Designing a minibinder against a Halobacteriales metal-binding protein

The target is a metal-binding protein from Halobacteriales, or possibly one domain of it. The site is a mostly helical surface, with a hydrophobic middle and a polar rim, together with the target's N-terminus.

Target sequence: MQKTELLHLHSLFAELKRHLEREDAIDGPLEPYESMAVRPAHAHRSKDRHREATIELASTIADELAKNSKYADDGQVSTAAADG

Starting 74-residue minibinder: MAALIAALRALANFIKNDDDDDDDKESKILAYLVSKLLKAVPYFPPSVLESISEKSGNPFLREAANDVLKFLSQ

This is the structural model for those sequences.
């Protein structure tokens, strides 16, 4: 994909992150992404830097959402322990 | 939320495995995955979608962004 499309994806995920923070759906810093110090507005940064940051941002959002959803329905991870 | 998580993970994997030589198949796959993401979230800022609809070199992605923009403007 071209750099323009990659920058668009990076921007999309960054706005999703902001939205989810406003809704309290994710909490705390997205440290792997934050420490990379690459943001969508940094158009001068290389395509490879943006690719790495974009992958990390999407993955980290997904992992944070999974943590929050898990306390609600993670299959009651204590499998069958109480079913007797 | 499961649909959103799955869409995000699929996009991350797609971006990880993507190369510089886009073809119609890869362009359609990207647009499909982005469409799944956008359907899983009830809100996106119009500015990013406007930029995609105006400037993306991927015609399928432009169409997906434009469809969401029309929905948001109703």
């Amino acid at each position: 994909m071209q750099k323009t499309e990659l920058l668009h994806l990076h921007s999309l995920f960054a706005e999703l992150k902001r939205h989810l923070e406003r809704e309290d759906a994710i909490d705390g810093p997205l440290e792997p992404y934050e420490s990379m110090a690459v943001r969508p507005a940094h158009a001068h940064r290389s395509k490879d830097r943006h690719r790495e940051a974009t992958i990390e941002l999407a993955s980290t959002i997904a992992d944070e959402l999974a943590k929050n959803s898990k306390y609600a329905d993670d299959g009651q991870v204590s499998t069958a322990a109480a079913d007797g | 939320m499961a649909a959103l998580i799955a869409a995000l993970r699929a996009l991350a994997n797609f971006i990880k495995n993507d190369d510089d030589d886009d073809d119609d198949k890869e362009s359609k796959i990207l647009a499909y995955l982005v469409s799944k993401l956008l359907k899983a979230v009830p809100y996106f800022p119009p500015s990013v979608l406007e930029s995609i609809s105006e400037k993306s070199g991927n015609p399928f992605l432009r169409e997906a962004a434009n469809d969401v923009l029309k929905f948001l403007s109703q």

All structures and outcomes here come from computation, with nothing measured in an assay. Each variant is made from the baseline, meaning the best design so far, and compared with it. Mutations are always in the binder, and target residues are identified as such.

Variant 1. With Asp22 to Gln, Leu37 to Phe and Leu38 to Asn, the predicted interaction loses strength. Gln22 keeps the hydrogen bond to the backbone of target Met1 but drops the one to target Gln2. Phe37 reaches beyond target Phe13 to the target's Leu12 and Leu16, while position 38 stays marginal. Broader packing brings no net benefit, and no single mutation can be blamed.

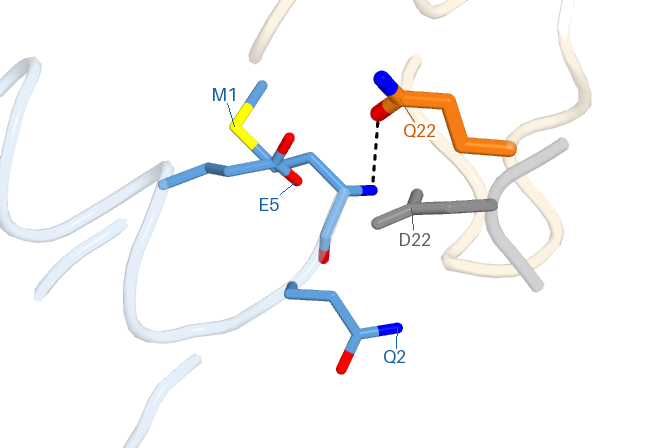
Asp22 to Gln near target Met1, Gln2 and Glu5, with the old side chain gray, the new one orange and target residues blue. Throughout, dashed lines are the polar contacts of just the one model drawn; the text goes by what most predictions agree on, which may be fewer bonds.

Variant 2. For Val41 to Ser and Ile52 to His, the computed binding outcome is a loss. Ser41 largely gives up valine's packing on target Leu16. His52 still lies against target His8, but the neighbouring binder Ser51 loses its hydrogen bond to that residue. Making two hydrophobic contacts polar probably accounts for the cost.

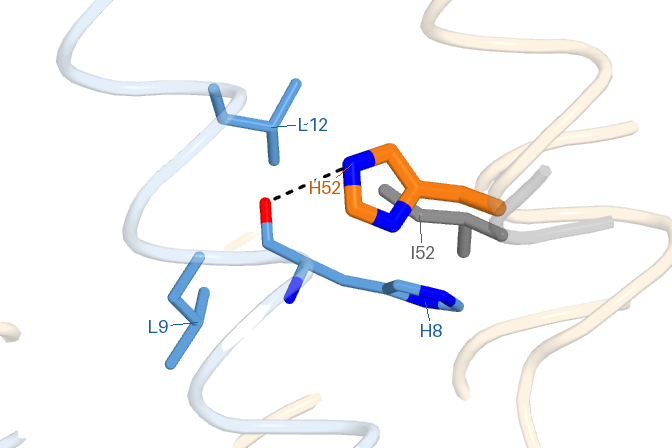
Ile52 to His, with target His8, Leu9 and Leu12.

Variant 3. With Ala6 to Pro and Ala12 to Asn, the modelled grip tightens. Ala6 had no stable partner, whereas Pro6 rests against target Asp73. Ala12 only grazed the target, but the longer asparagine can hydrogen-bond to the backbone of target Ile55. Either could supply the gain, and both enter the baseline.

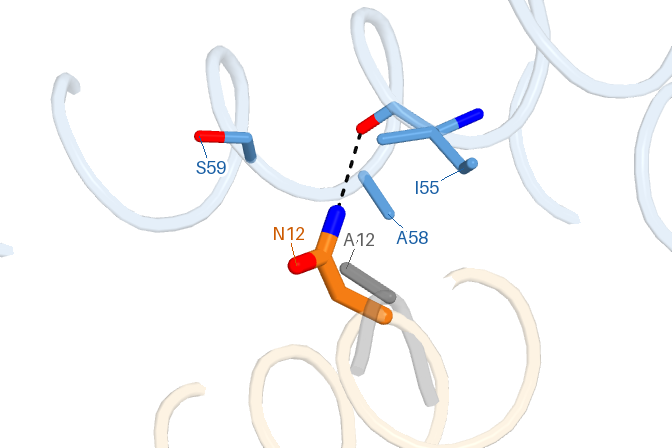
Ala12 to Asn, with target Ile55, Ala58 and Ser59.

Variant 4. Making Ala3 to Glu, Asp20 to Gly and Val48 to Leu is predicted to leave binding about the same. Glu3 finds no partner, and Leu48 covers target Ser11 and Leu12 as valine did. Gly20 forfeits salt bridges to target Lys47 and Arg51, which suggests that these loop charge pairs contribute little. The baseline stands.

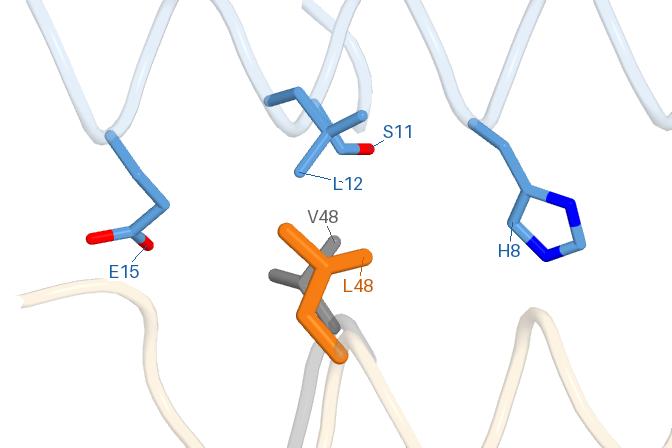
Val48 to Leu, with target His8, Ser11, Leu12 and Glu15.

Variant 5. With Ile15 to Glu and Leu49 to Tyr, the predicted interaction weakens greatly. Ile15 sat among target Met1, Leu9, Phe13 and Ile55, while Leu49 hardly reached target Leu12. The variant cannot be placed reliably, so its contacts are unknown. The cost of burying a carboxylate in that hydrophobic cluster is a likely cause, though Tyr49 may contribute.

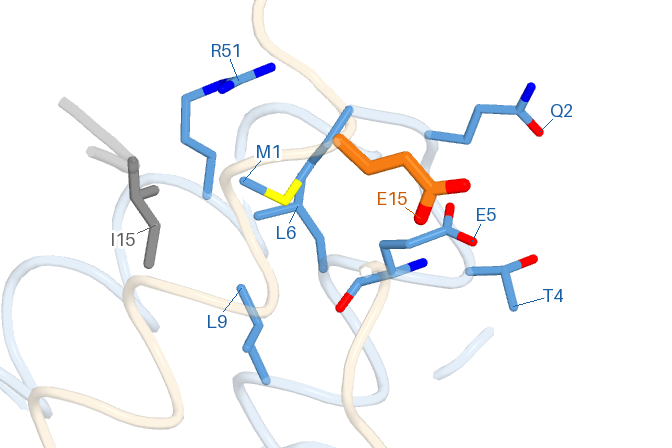
Ile15 to Glu, laid onto the earlier design's pose, near target Met1, Leu6, Leu9 and Arg51.

Variant 6. For Val41 to Thr and Tyr43 to Asp, the computed binding outcome is a wash. Threonine, branched like valine, preserves the contact with target Leu16 that serine let slip. Asp43 loses most of tyrosine's contact with target His19, which now hydrogen-bonds to the backbone of binder Pro42. Neither mutation is kept from this variant.

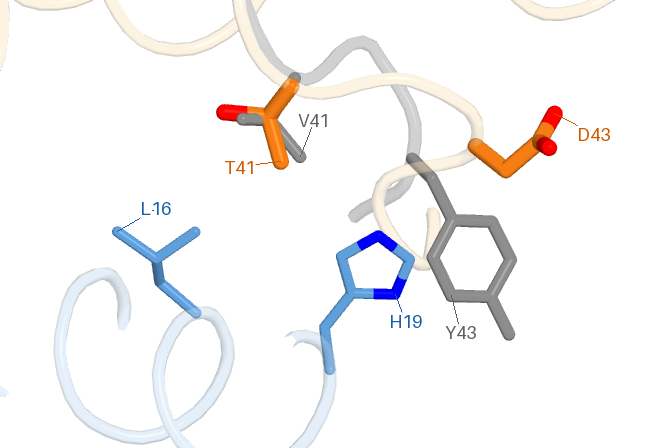
Val41 to Thr and Tyr43 to Asp, with target Leu16 and His19.

Variant 7. With Met1 to Ser, Tyr43 to Asp and Lys55 to Thr, the modelled grip tightens. Thr55 hydrogen-bonds to target His8, which lysine only brushed. Ser1 loses methionine's contact with target Tyr71, and Asp43 leaves target His19 to sit near the like-charged target Glu23. Meanwhile binder Leu8 and Asn12 settle against target Ala58. That packing and the new bond plausibly outweigh the losses, and all three mutations join the baseline.

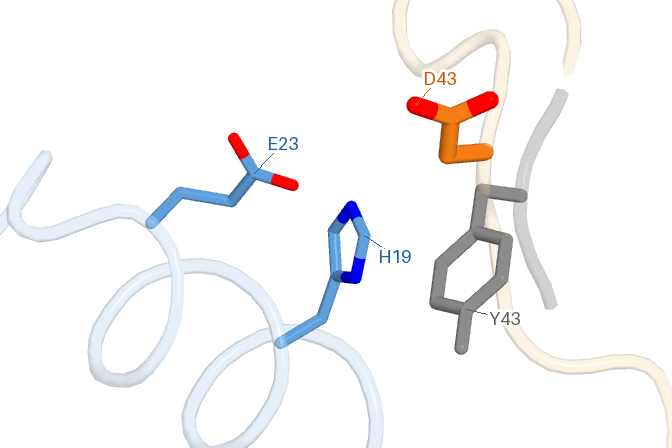
Tyr43 to Asp, with target His19 and Glu23.

Variant 8. Introducing Asn13 to Glu, Asp20 to Gly and Phe44 to Ile is expected to leave binding essentially untouched. Position 13 has no lasting contact either way, and Asp20's salt bridge to target Lys47 again looks dispensable. Ile44 retains target Glu15 and Leu16, while binder Leu37 picks up its lost contact with target Leu12. The baseline is unchanged.

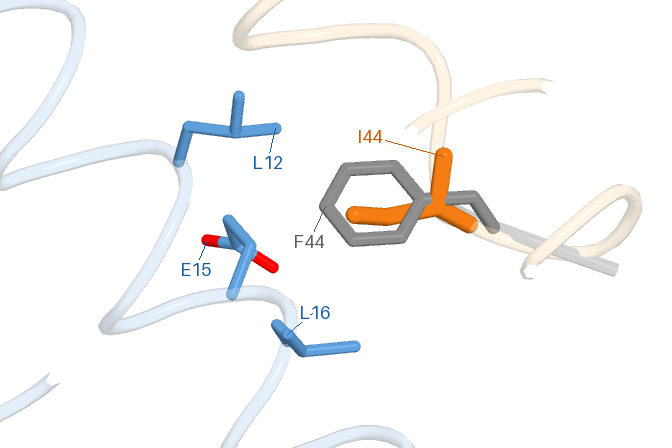
Phe44 to Ile, with target Leu12, Glu15 and Leu16.

Variant 9. With Leu37 to Val and Leu61 to Thr, the predicted interaction loses strength. The shorter Val37 no longer reaches target Phe13 and only skims target Leu16, probably leaving the hydrophobic centre underfilled. Position 61 stays at the fringe of target Glu5, though threonine could affect the binder's own packing.

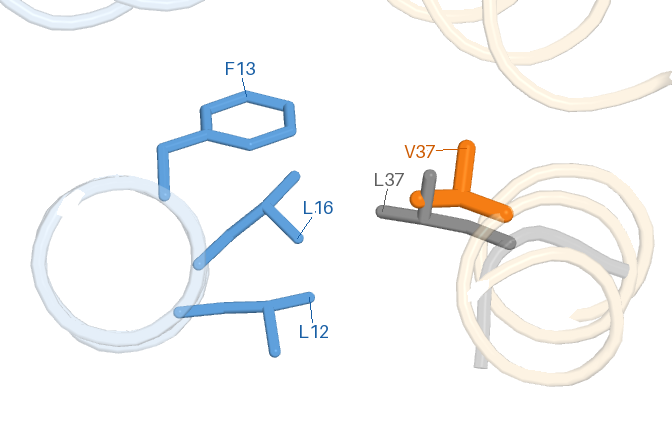
Leu37 to Val, with target Leu12, Phe13 and Leu16.

Variant 10. For Asn12 to Ala, Phe44 to Ile and Leu61 to Ile, computed binding comes out even. Ala12 gives up hydrogen bonds to target Ile55 and Ser59, Ile44 withdraws from target Leu12, Glu15 and Leu16, and position 61 remains peripheral. New backbone bonds from binder Pro42 and Asp43 to target His19 may compensate. The baseline stays, but the result cautions against crediting Asn12 alone for variant 3.

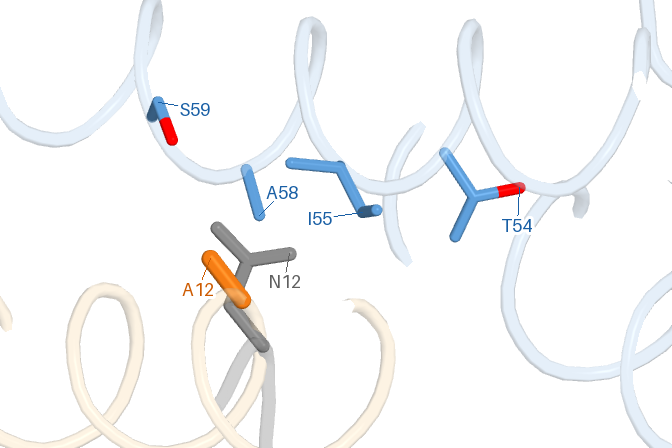
Asn12 to Ala, with target Thr54, Ile55, Ala58 and Ser59.

Variant 11. With Leu8 to Trp, Leu30 to Met and Ser56 to Glu, the modelled grip loosens. Leu8 fitted among target Phe13, Leu16, Ala58, Ile61 and Ala62. Tryptophan keeps only the alanines and the binder shifts, suggesting that the ring is too large. Met30 extends from target Leu9 to target Met1 and Ile55. Glu56 bonds to target His8, but puts a negative charge beside serine's former partner, target Glu5.

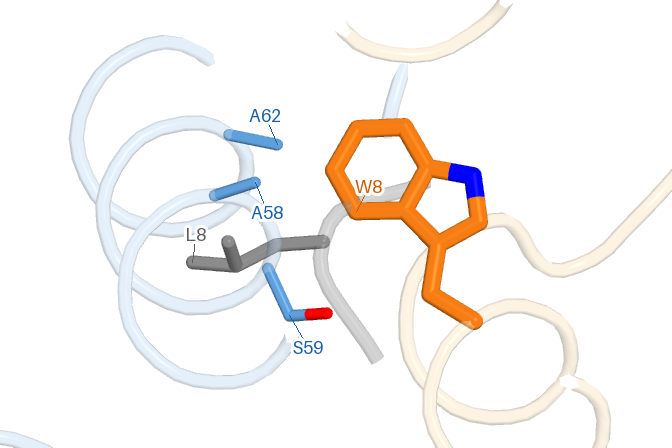
Leu8 to Trp, with the old binder laid onto the new pose, near target Ala58, Ser59 and Ala62.

Variant 12. Making Arg9 to Phe, Ile15 to Trp and Pro45 to His is predicted to compromise binding severely. Phe9 still touches target Ala62 but cannot form arginine's salt bridge with target Asp63. Trp15 exchanges target Phe13 for target Thr54, and His45 loses proline's contacts with target Glu15 and His19. The damage may well be shared.

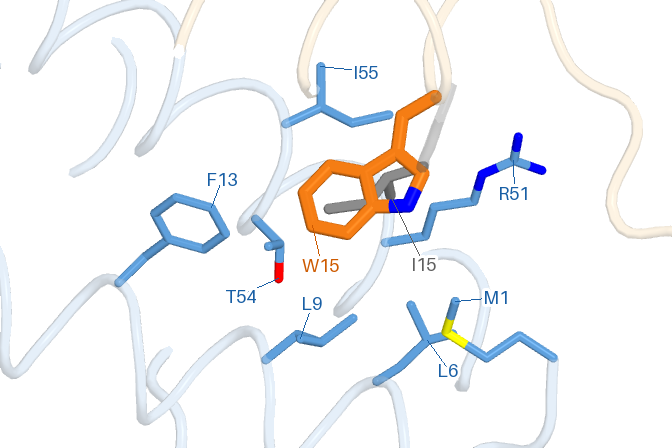
Ile15 to Trp, with target Leu9, Phe13, Arg51, Thr54 and Ile55.

Variant 13. With Leu8 to Tyr, Asp22 to Met and Val48 to Leu, the predicted interaction weakens sharply. Tyr8 keeps most of leucine's partners and bonds to the backbone of target Ala58, but binder Leu4 and Ile5 lose packing on target Leu20, Leu65 and Ala66. Met22 drops the hydrogen bonds to the target's N-terminus, and Leu48 loses target Glu15. Since Leu48 was tolerated earlier, a reasonable suspect is tyrosine wedging the binder's first helix away.

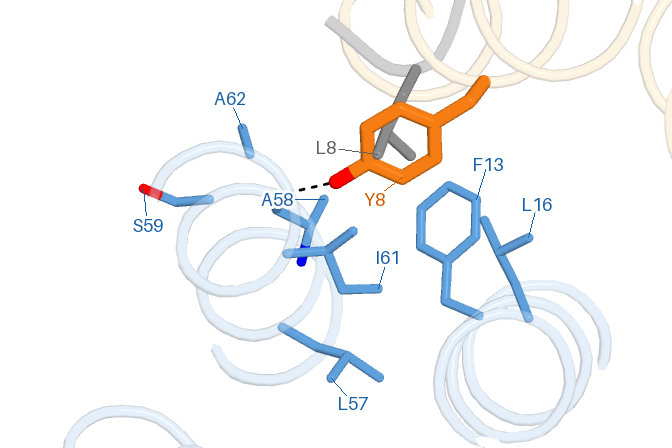
Leu8 to Tyr, with target Phe13, Leu16, Ala58, Ile61 and Ala62.

Variant 14. For Val48 to Lys and Leu61 to Thr, the computed binding outcome is a large loss. Val48 lay against target Ser11, Leu12 and Glu15, whereas lysine leaves that patch and ends up near the positive target Arg22. Thr61 has no stable contact. Lost packing and repulsion at position 48 are plausible causes, although Thr61 also appeared in the unfavorable variant 9.

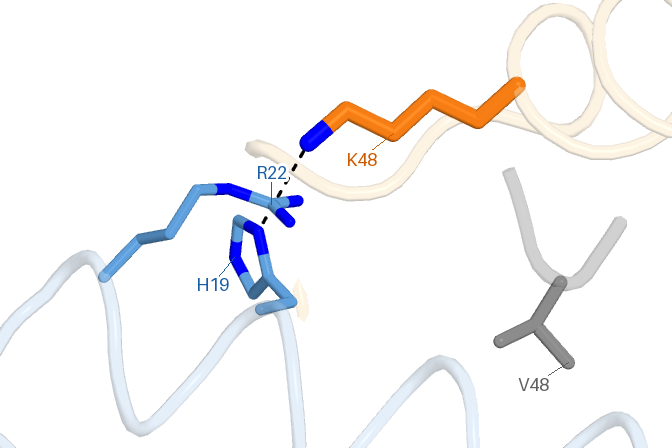
Val48 to Lys, with the old binder laid onto the new pose, near target His19 and Arg22.

Variant 15. With Arg9 to His, Ile52 to Met and Thr55 to Leu, the modelled grip slackens. His9 loses the salt bridge to target Asp63. Target His8 loses partners too, as Met52 moves to target Leu12 and Leu55 lacks threonine's hydrogen-bonding hydroxyl. Binder Leu8 also sheds much of its packing, so the disturbance seems to reach the centre.

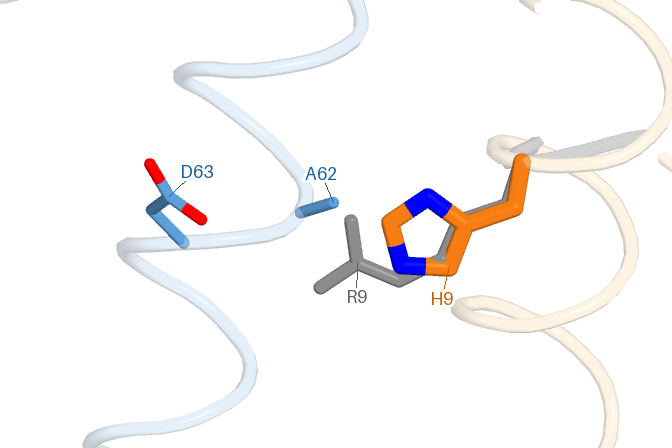
Arg9 to His, with target Ala62 and Asp63.

Variant 16. Introducing Arg9 to Asn and Phe44 to Tyr is expected to impair binding badly. Tyr44 keeps phenylalanine's partners and adds target His19, but Asn9 holds neither Ala62 nor Asp63 of the target. The binder shifts, and its Ile5 leaves target Leu65 and Ala66. This fits an anchoring role for Arg9, though it has not been changed alone.

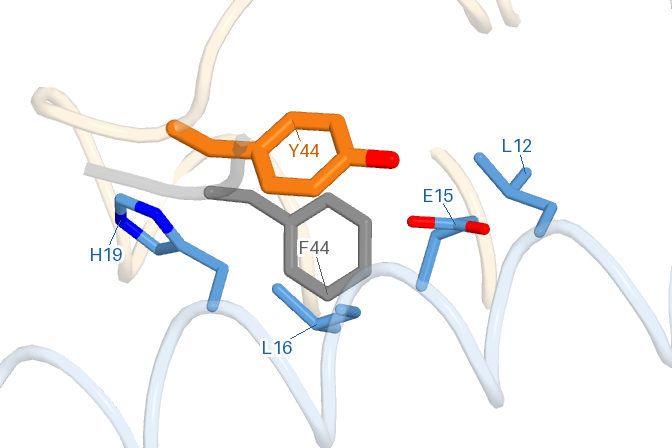
Phe44 to Tyr, with the old binder laid onto the new pose, near target Leu12, Glu15, Leu16 and His19.

Variant 17. With Asp19 to Ile, Ile52 to Asn and Ser56 to Tyr, the predicted interaction is far weaker. Ile19 preserves the main-chain bond to target Met1. Asn52 nearly loses target His8, and Tyr56 leans on that histidine instead of bonding to target Glu5. Binder Pro45 and Val48 lose contacts as well, suggesting that this whole edge sits less well.

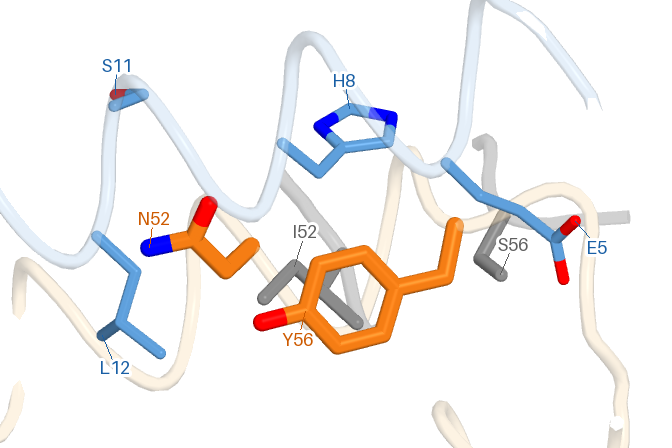
Ser56 to Tyr and Ile52 to Asn, with target Glu5, His8, Ser11 and Leu12.

Variant 18. For Asp22 to Met, Asp43 to Tyr and Ser56 to Asn, the computed binding outcome is a wash. Met22 stays against target Met1 without aspartate's hydrogen bonds, Tyr43 removes the like-charge pairing with target Glu23, and Asn56 bonds to target His8 in place of target Glu5. These changes may offset one another, and none is kept. Tolerance of Met22 here strengthens the case against Tyr8 in variant 13.

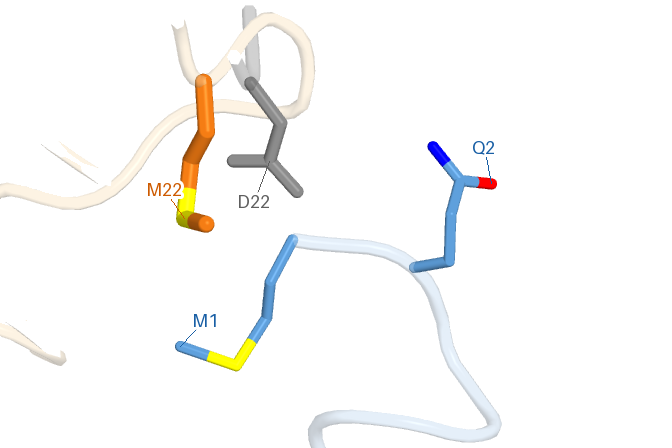
Asp22 to Met, with target Met1 and Gln2.

The best design is variant 7, carrying Met1 to Ser, Ala6 to Pro, Ala12 to Asn, Tyr43 to Asp and Lys55 to Thr. Its interface is modelled with confidence, and its predicted binding is far better than that of the start.

Final sequence: SAALIPALRALNNFIKNDDDDDDDKESKILAYLVSKLLKAVPDFPPSVLESISETSGNPFLREAANDVLKFLSQ

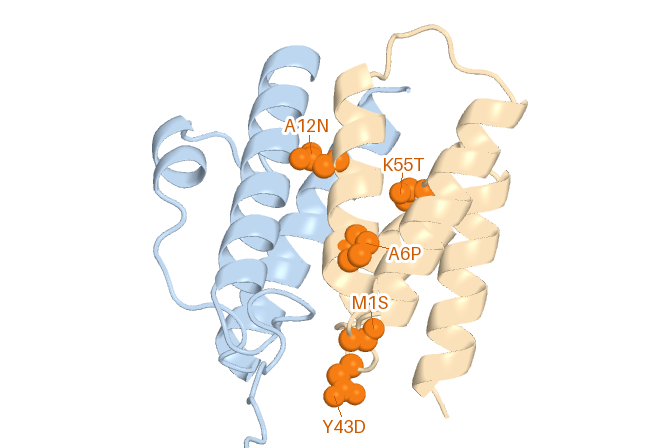
The final complex, with the target pale blue, the binder pale orange and side chains that differ from the start as orange spheres.

Against this target, the predictions favor a centre of medium-sized aliphatic side chains. Binder Leu8, Ile15 and Leu37 surround target Phe13, while Leu4 and Ile5 cover target Leu65. Along the target's first helix, they favor valine or leucine at binder position 48, isoleucine at 52, and valine or threonine at 41.

At the rim, they favor Arg9 paired with target Asp63, and small polar residues at 55 and 56 that can hydrogen-bond to target His8 or Glu5. Pro6 and Asn12 help as a pair, although Asn12 appears replaceable. Binder positions 3, 13, 20, 22 and 43 allow some latitude, and 44 accepts isoleucine.

The changes to avoid appear to be large aromatics at 8 or 15, charge at 15 or 48, polar residues at 52, departures from leucine's size at 37, and loss of Arg9. Because the mutations came in groups, each of these preferences is an inference from their combined predicted effects.